# Editing a minibinder against RWD domain-containing protein 3

The target is the RWD domain of rat RWD domain-containing protein 3.

Target sequence: QELSALAAIFCGPHEWEMLSCSETDGAVFRIHTTAEGLAGEDVPLELAFHLPAGYPSCLPGISVNSERLTRAQCVTVKEKLLGEARRLLSEPMVHELVLWTQQNLRHI

Starting binder: MSKEEKKEKKIIKLMAILAMMMSYIKKLREMIKESKRRGRSKKSIKRSEERLSRVLKRFSELMEELIEVINQ

Predicted structure:
């Protein structure tokens, strides 16, 4: 049900991309979004999530990619998102993680 | 599974989707308010407001679907 909600939330063109879904391996998907950078510029982001079968009682897998960020910046965003995810355990959290990224990218 | 059981499961699913969308909408509104208070760029605020409008439109469509299912 979280997946259906995410598809409804990220309903613009090319925002939502399901990659795989199974009961044993969980779900893998991408959310494409734009955040504001330090100088007010648009920073396109690809956030990939892996929700294993024990999610949300365990952490999601998170990958961050962008043509506008260095590899080190993407790793930093991933690490901060995992920190946020730890605080959100036990509840569906992906919508909050995406929003957090949108709000906070310029501080990274 | 009976027809009525499928209807009930669809109602429960739609309600769960709508509840999560409301959580996102609430937080997005809070983000926009904070962005305005902090003087973020007008372009960034407009982008967030356009996203809010799209999600609210989608929310209304799913709410109508829920009402239709209830009235079957």

All structures and effects on binding described here come from computed models of the complex, not from measurements.

## 1. p.Ala19Ile + p.Arg47Ala

This pair is predicted to be neutral, so the starting design remains the incumbent. Binder position 19, in helix 1, has no lasting contact with either side chain. In helix 2, Ala47 gives up the arginine's packing against target Thr34 and its salt bridge to Asp42. A new bridge from binder Arg38 to target Glu36 may offset that loss.

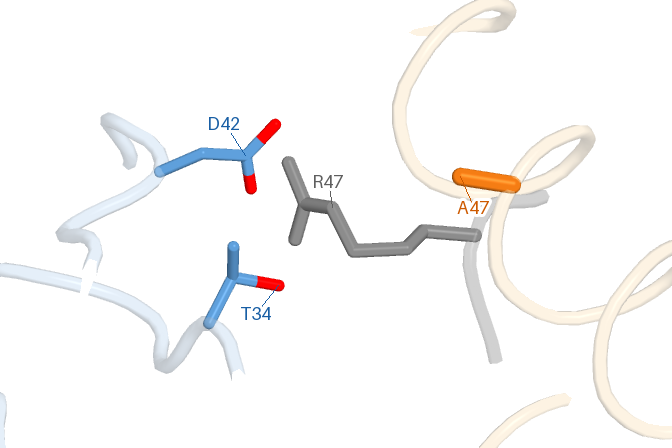
The p.Arg47Ala site, with the old side chain in gray, the new one in orange, and target Thr34 and Asp42 in blue. Only one of the repeated predictions is pictured each time, with dashes for its possible hydrogen bonds; only those that persist from model to model count as bonds in the text.

## 2. p.Met20Gln + p.Arg40His

Predicted affinity is slightly higher, and both edits are kept. Gln20 still lies against target Glu2 and Ala5 but trades Pro92 for His95. In the binder's loop, Arg40 holds a positive charge beside target Arg106, whereas His40 keeps the packing and forms a hydrogen bond. Relief of repulsion is a plausible reason, though either edit could be responsible.

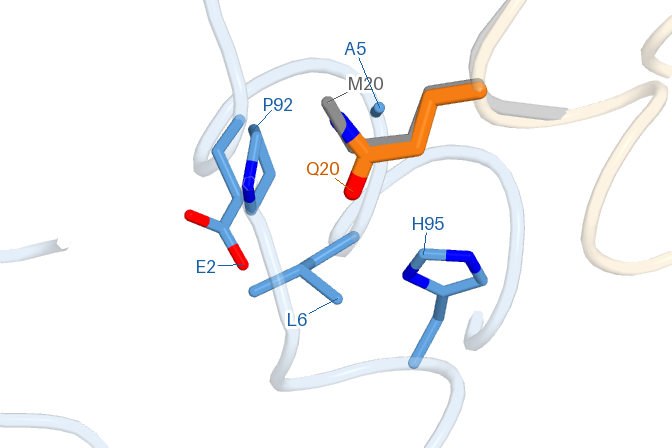
The p.Met20Gln edit among target Glu2, Ala5, Pro92 and His95.

## 3. p.Gln20Asn + p.Arg54Trp

The variant is predicted to bind more weakly and is dropped. Asn20, a methylene shorter, keeps target Ala5 but no longer reaches Glu2 or His95. Trp54 exchanges a salt bridge to target Glu15 for packing on Ala8, Ile9 and Cys11, while binder Val55 loses Ile9. The added nonpolar contact apparently does not repay the combined losses.

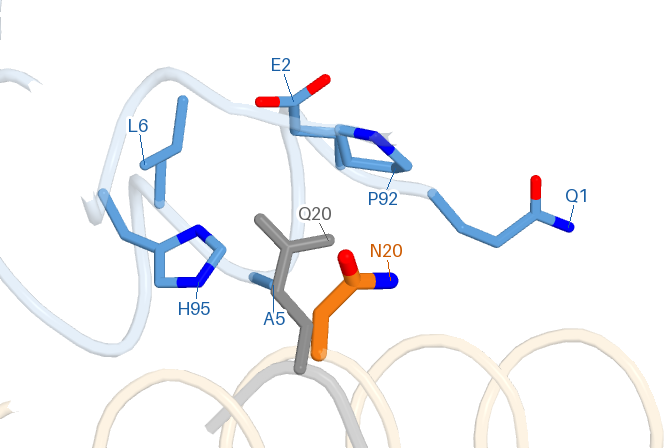
The p.Gln20Asn edit near target Glu2, Ala5 and His95.

## 4. p.Arg51Lys

Lysine gives a better predicted binder, which becomes the incumbent. It preserves the packing on target Phe10 and the salt bridge to Glu15, while its hydrogen bond goes to the Ile9 backbone instead of Thr33. Binder Leu28 also meets target Leu99. The smaller charged group may fit this spot more comfortably than arginine's broad guanidinium.

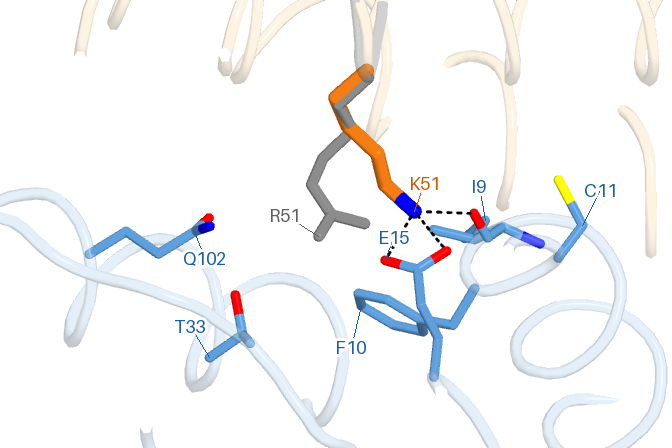
The p.Arg51Lys edit with target Ile9, Phe10, Glu15 and Thr33.

## 5. p.Lys27Gln

Predicted affinity hardly moves, and Lys27 stays. Glutamine rests against target Glu96 and Leu99 as lysine does, with a hydrogen bond to Glu96 replacing the salt bridge. A neutral polar side chain of similar reach seems sufficient here.

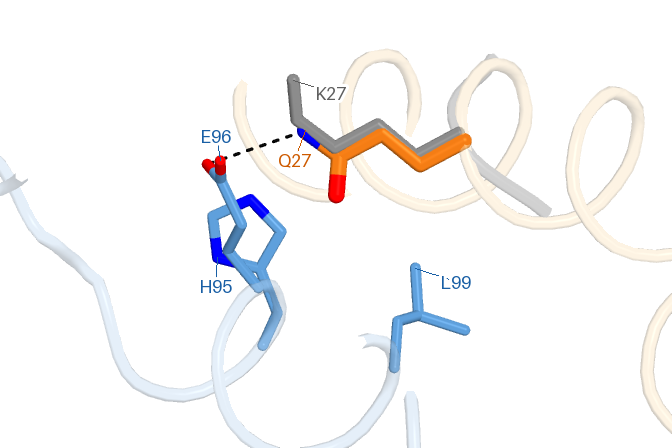
The p.Lys27Gln edit beside target His95, Glu96 and Leu99.

## 6. p.Arg47Asp + p.Val55Tyr

Together these score level with the incumbent and are not retained. Asp47 puts a like charge next to target Asp42 in place of a salt bridge. Tyr55 keeps the contact with target Ile9 and extends to His95, where it hydrogen-bonds. The binder shifts, and its Gln20 and Ser23 let go of target His95, so gains and losses may cancel.

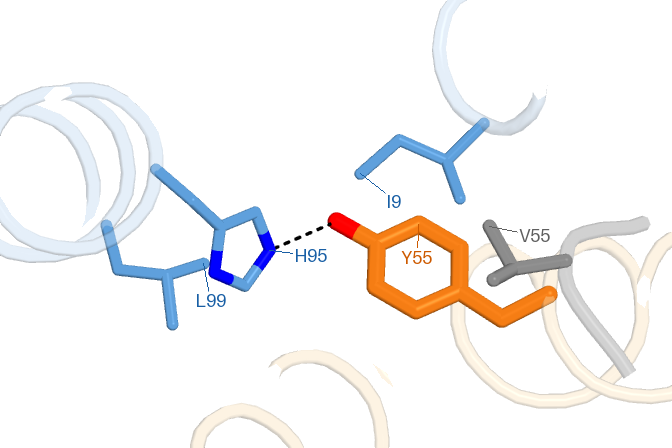
The p.Val55Tyr edit with target Ile9, His95 and Leu99.

## 7. p.His40Gln + p.Arg58Trp

This combination is predicted to be strongly deleterious and is discarded. Gln40 only grazes target Glu36 and Arg106, without the histidine's hydrogen bond. Trp58 lies against target Cys11, whereas the arginine meets Ala8. Binder Met21 also loses target Ile9, and binder Leu28 loses target Leu99. The cost could come from the loop, the bulky indole or both.

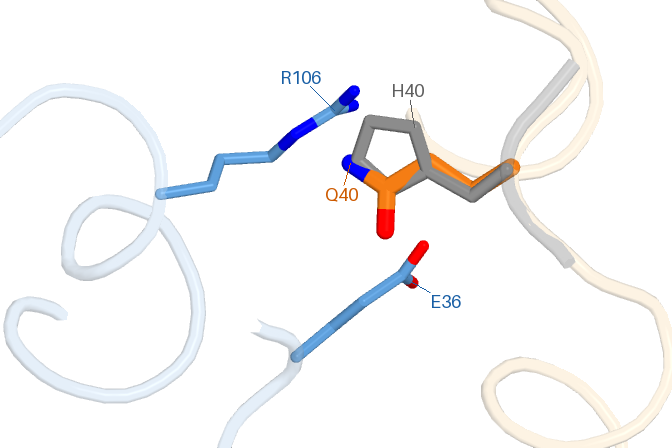
The p.His40Gln edit near target Glu36 and Arg106.

## 8. p.Tyr24Asp + p.Met31Ser

The predicted effect is neutral, leaving the incumbent in place. Asp24 loses the ring's contact with target Leu99 but keeps Ile9 and His95, adding a hydrogen bond to the latter. Ser31 stays against target Leu99 and hydrogen-bonds to Gln103, as binder Ser35 now does too. These polar contacts may compensate for the lost hydrophobic bulk.

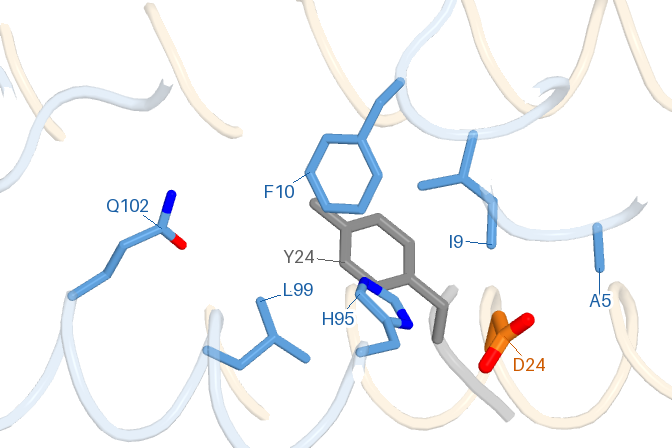
The p.Tyr24Asp edit among target Ile9, His95 and Leu99.

## 9. p.Gln20His + p.His40Glu

The variant is predicted to bind about as tightly as the incumbent and is set aside. His20 keeps target Ala5 and takes up Pro92 in place of Glu2 and His95. Glu40 forms a salt bridge with target Arg106 but also sits near Glu36, so repulsion may erode the benefit.

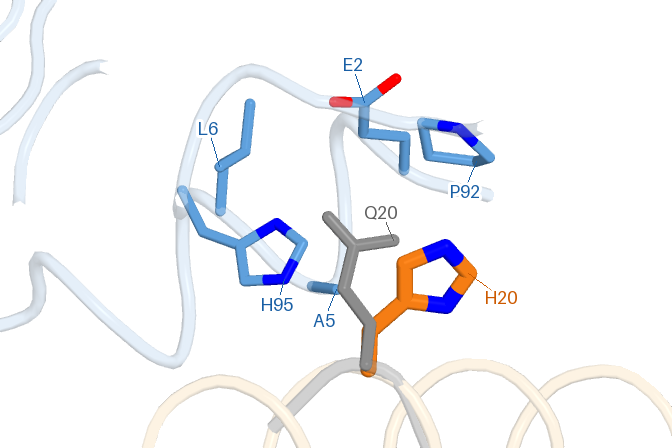
The p.Gln20His edit with target Glu2, Ala5, Pro92 and His95.

## 10. p.Leu28Ala

This edit is predicted to be beneficial and is carried forward. Alanine still touches target Leu99. Farther along helix 1, binder Glu34 reaches target Gln103 and binder Arg38 engages target His107, although His40 loses its hydrogen bond to target Arg106. Removing bulk may let this end of the helix settle against the target.

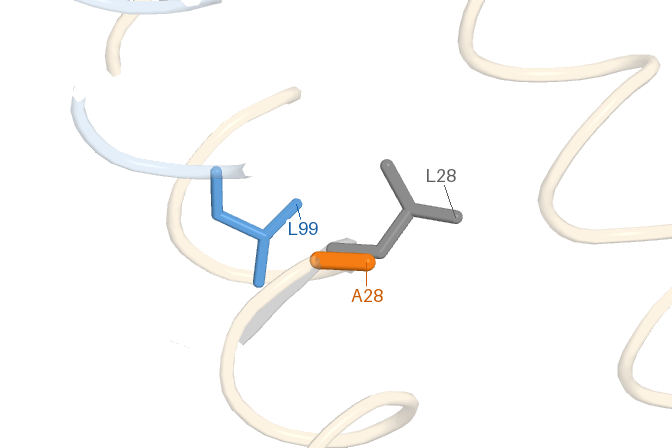
The p.Leu28Ala edit beside target Leu99.

## 11. p.Met15Gln

Predicted affinity is essentially unchanged, so Met15 remains. Neither side chain makes a persistent contact with the target, which probably explains why polarity matters little at this helix 1 position.

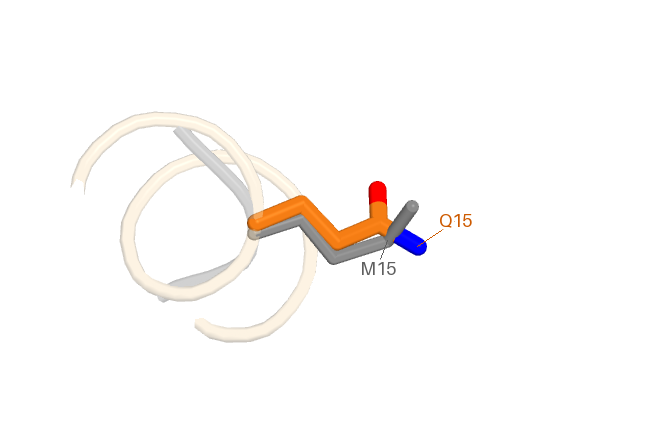
The p.Met15Gln edit, with no target residue near enough to draw.

## 12. p.Met21Val + p.Arg47Ser

The result is a far poorer predicted binder, and neither edit is kept. Val21 retains target Ile9 but meets Ala5 instead of Ala8, and Ser47 falls short of target Thr34 and Asp42. Binder Tyr24 and Ala28 lose target His95 and Leu99, respectively. Since earlier pairs tolerate losing Arg47, suspicion falls on the short, branched valine, but its effect is not isolated.

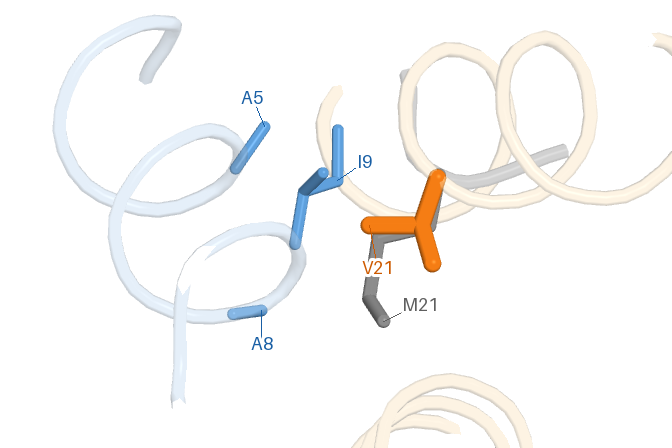
The p.Met21Val edit against target Ala5, Ala8 and Ile9.

## 13. p.Glu34Tyr

Tyrosine is predicted to be neutral and is not adopted. It leans on target Gln103 just as glutamate does, while binder Ala28 and Arg38 disengage from target Leu99 and His107, respectively. The ring finds no new partner and seems to offer no advantage.

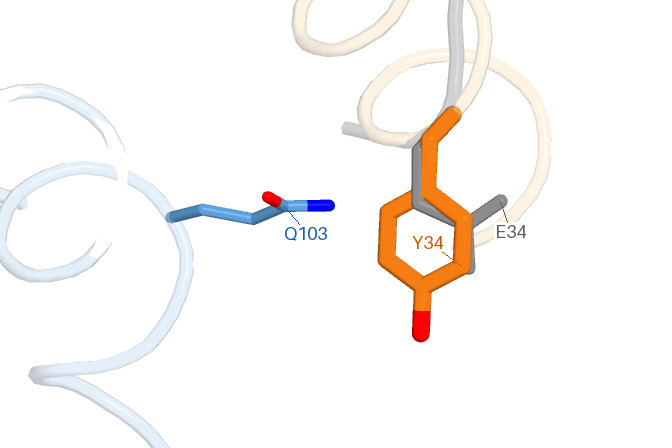
The p.Glu34Tyr edit next to target Gln103.

## 14. p.Ser44His + p.Lys51Phe

Predicted affinity is much lower, and the incumbent stands. His44 abandons the serine's hydrogen bond to target Glu36 and contacts Gln103. Phe51 packs among target Ile9, Phe10, His95 and Leu99, but cannot make the lysine's polar bonds. The binder moves, breaking the bond from its Ser23 to target His95. Either larger side chain could be displacing it.

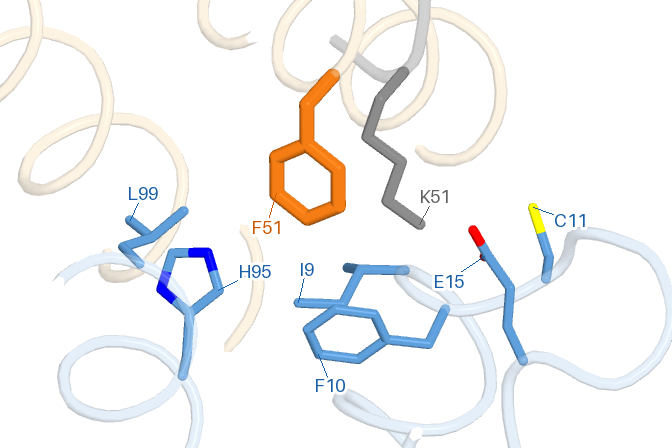
The p.Lys51Phe edit among target Ile9, Phe10, Glu15, His95 and Leu99.

## 15. p.Arg38Glu + p.Lys43Arg

This pair is predicted to bind slightly more tightly and becomes the incumbent. Glu38 keeps a hydrogen bond to target His107, swaps Asn104 for Gln103, and bonds to Arg106 through its own backbone. Binder His40 regains its bond to target Arg106, while Arg43 preserves the salt bridge to target Asp42. An acid may suit the surroundings of Arg106 better, though the edits are not tested separately.

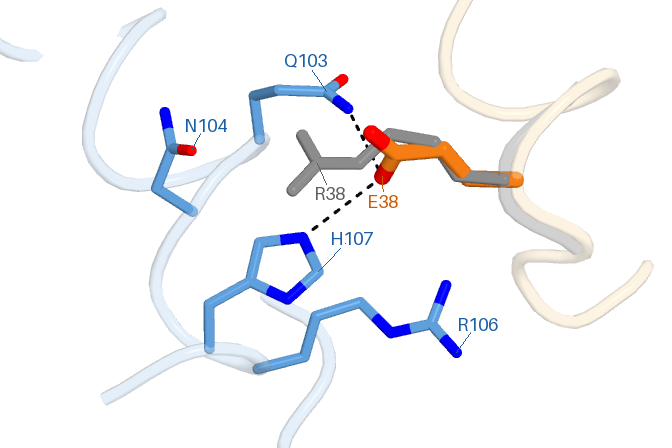
The p.Arg38Glu edit with target Gln103, Asn104, Arg106 and His107.

## 16. p.Lys6Arg

The exchange is neutral in the prediction, and Lys6 is retained. Both residues carry the same charge early in helix 1, and neither holds a contact with the target. A hydrogen bond appears between binder Ser44 and target Glu36, without evident benefit.

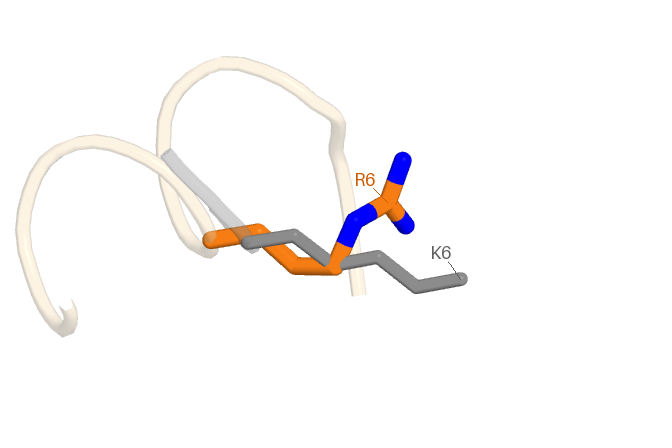
The p.Lys6Arg edit, with no target residue close enough to show.

## 17. p.Lys51Asp

Aspartate scores about the same as the incumbent, so Lys51 stays. The edit removes the hydrogen bond to the target's Ile9 backbone, the packing on Phe10 and the salt bridge to Glu15, which now faces a like charge. Binder Glu38 gains a bridge to target Arg106, and binder Tyr24 picks up target Phe10. Even so, the contacts do not readily explain this tolerance.

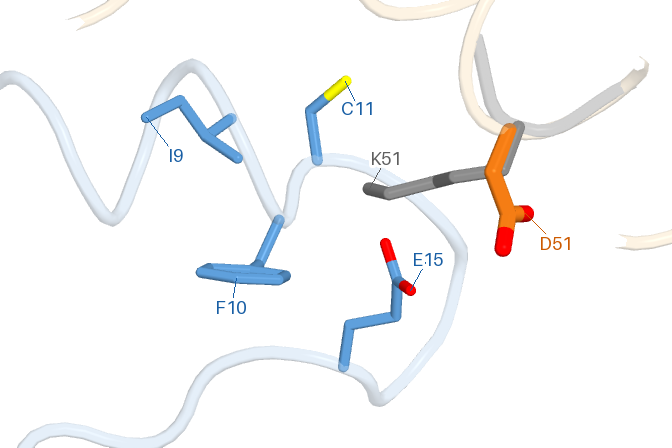
The p.Lys51Asp edit near target Ile9, Phe10 and Glu15.

## 18. p.Lys13Glu

This charge reversal leaves predicted affinity much as it is and is not kept. Lys13 rests against target Gln1, whereas glutamate merely brushes Ser4. Neither forms a salt bridge, consistent with a peripheral position where charge counts for little.

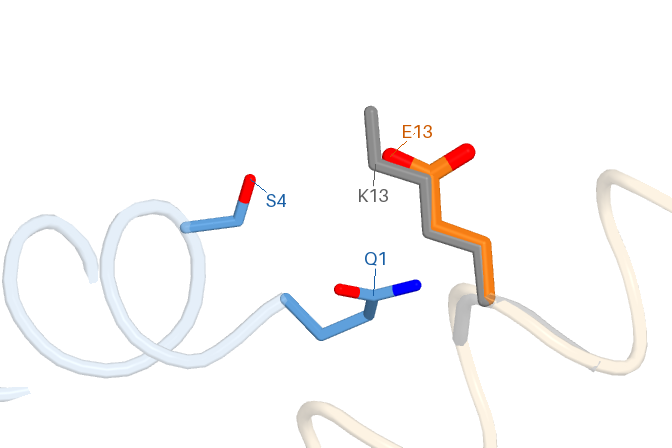
The p.Lys13Glu edit beside target Gln1 and Ser4.

## 19. p.Ala16Ser + p.Lys51Arg

The variant is predicted to bind far more weakly and is rejected. Ser16 hydrogen-bonds to the backbone of target Gln1, where alanine has no stable contact. Arg51 keeps target Phe10 and Glu15 but loses the Ile9 backbone bond, and binder Ser35 and Glu38 lose their bonds to target Gln103. The direction agrees with trial 4, although serine may contribute to the size of the drop.

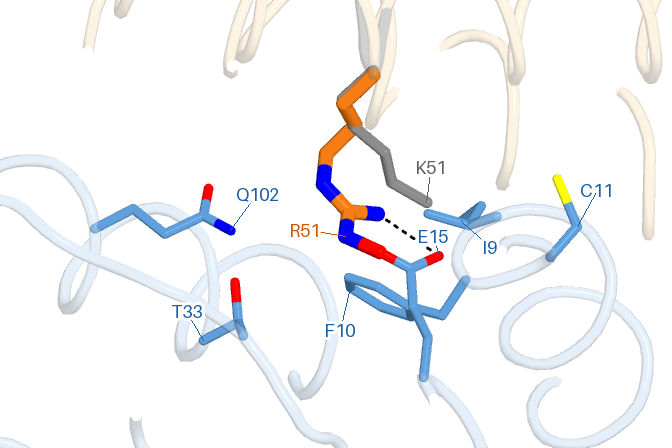
The p.Lys51Arg edit with target Ile9, Phe10, Glu15 and Thr33.

## The final design

The best design is the incumbent from trial 15, carrying p.Met20Gln + p.Leu28Ala + p.Arg38Glu + p.Arg40His + p.Lys43Arg + p.Arg51Lys. It is a far better predicted binder than the start, with a confidently modelled interface.

Final binder: MSKEEKKEKKIIKLMAILAQMMSYIKKAREMIKESKREGHSKRSIKRSEEKLSRVLKRFSELMEELIEVINQ

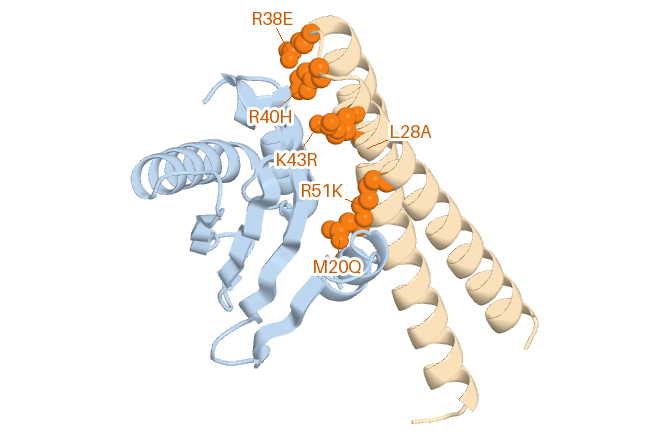
The final complex, with the target in pale blue, the binder in pale orange and the changed side chains as orange spheres.

## What the predictions favor

Binder helix 1 carries much of the interface. Its Ile17, Gln20, Met21 and Tyr24 cover the target helix around Ala5 and Ile9, while its Ser23, Tyr24, Lys27, Ala28 and Met31 meet the target helix running from His95 to Gln103. The clearest preferences, each from a single edit, are alanine over leucine at binder position 28 and lysine over arginine at 51. Aspartate is also tolerated at 51, so modest bulk may matter more there than charge.

Paired edits tentatively favor glutamine at 20, and hydrogen-bonding residues without a fixed positive charge at 38 and 40, near target Arg106. Basic residues at binder positions 43 and 47 complement target Asp42, although the bridge from 47 can be lost in some combinations. Position 27 accepts a neutral amide, and 6, 13, 15 and 34 tolerate the changes tried.

The predictions disfavor the pairs that put tryptophan at 54 or 58, phenylalanine or arginine at 51, or valine at 21. Their partner edits may share the blame, so the cautious choice keeps Met21, Gln20, His40, a small Ser44 and Ala16, and flexible, polar side chains at 47, 51, 54 and 58.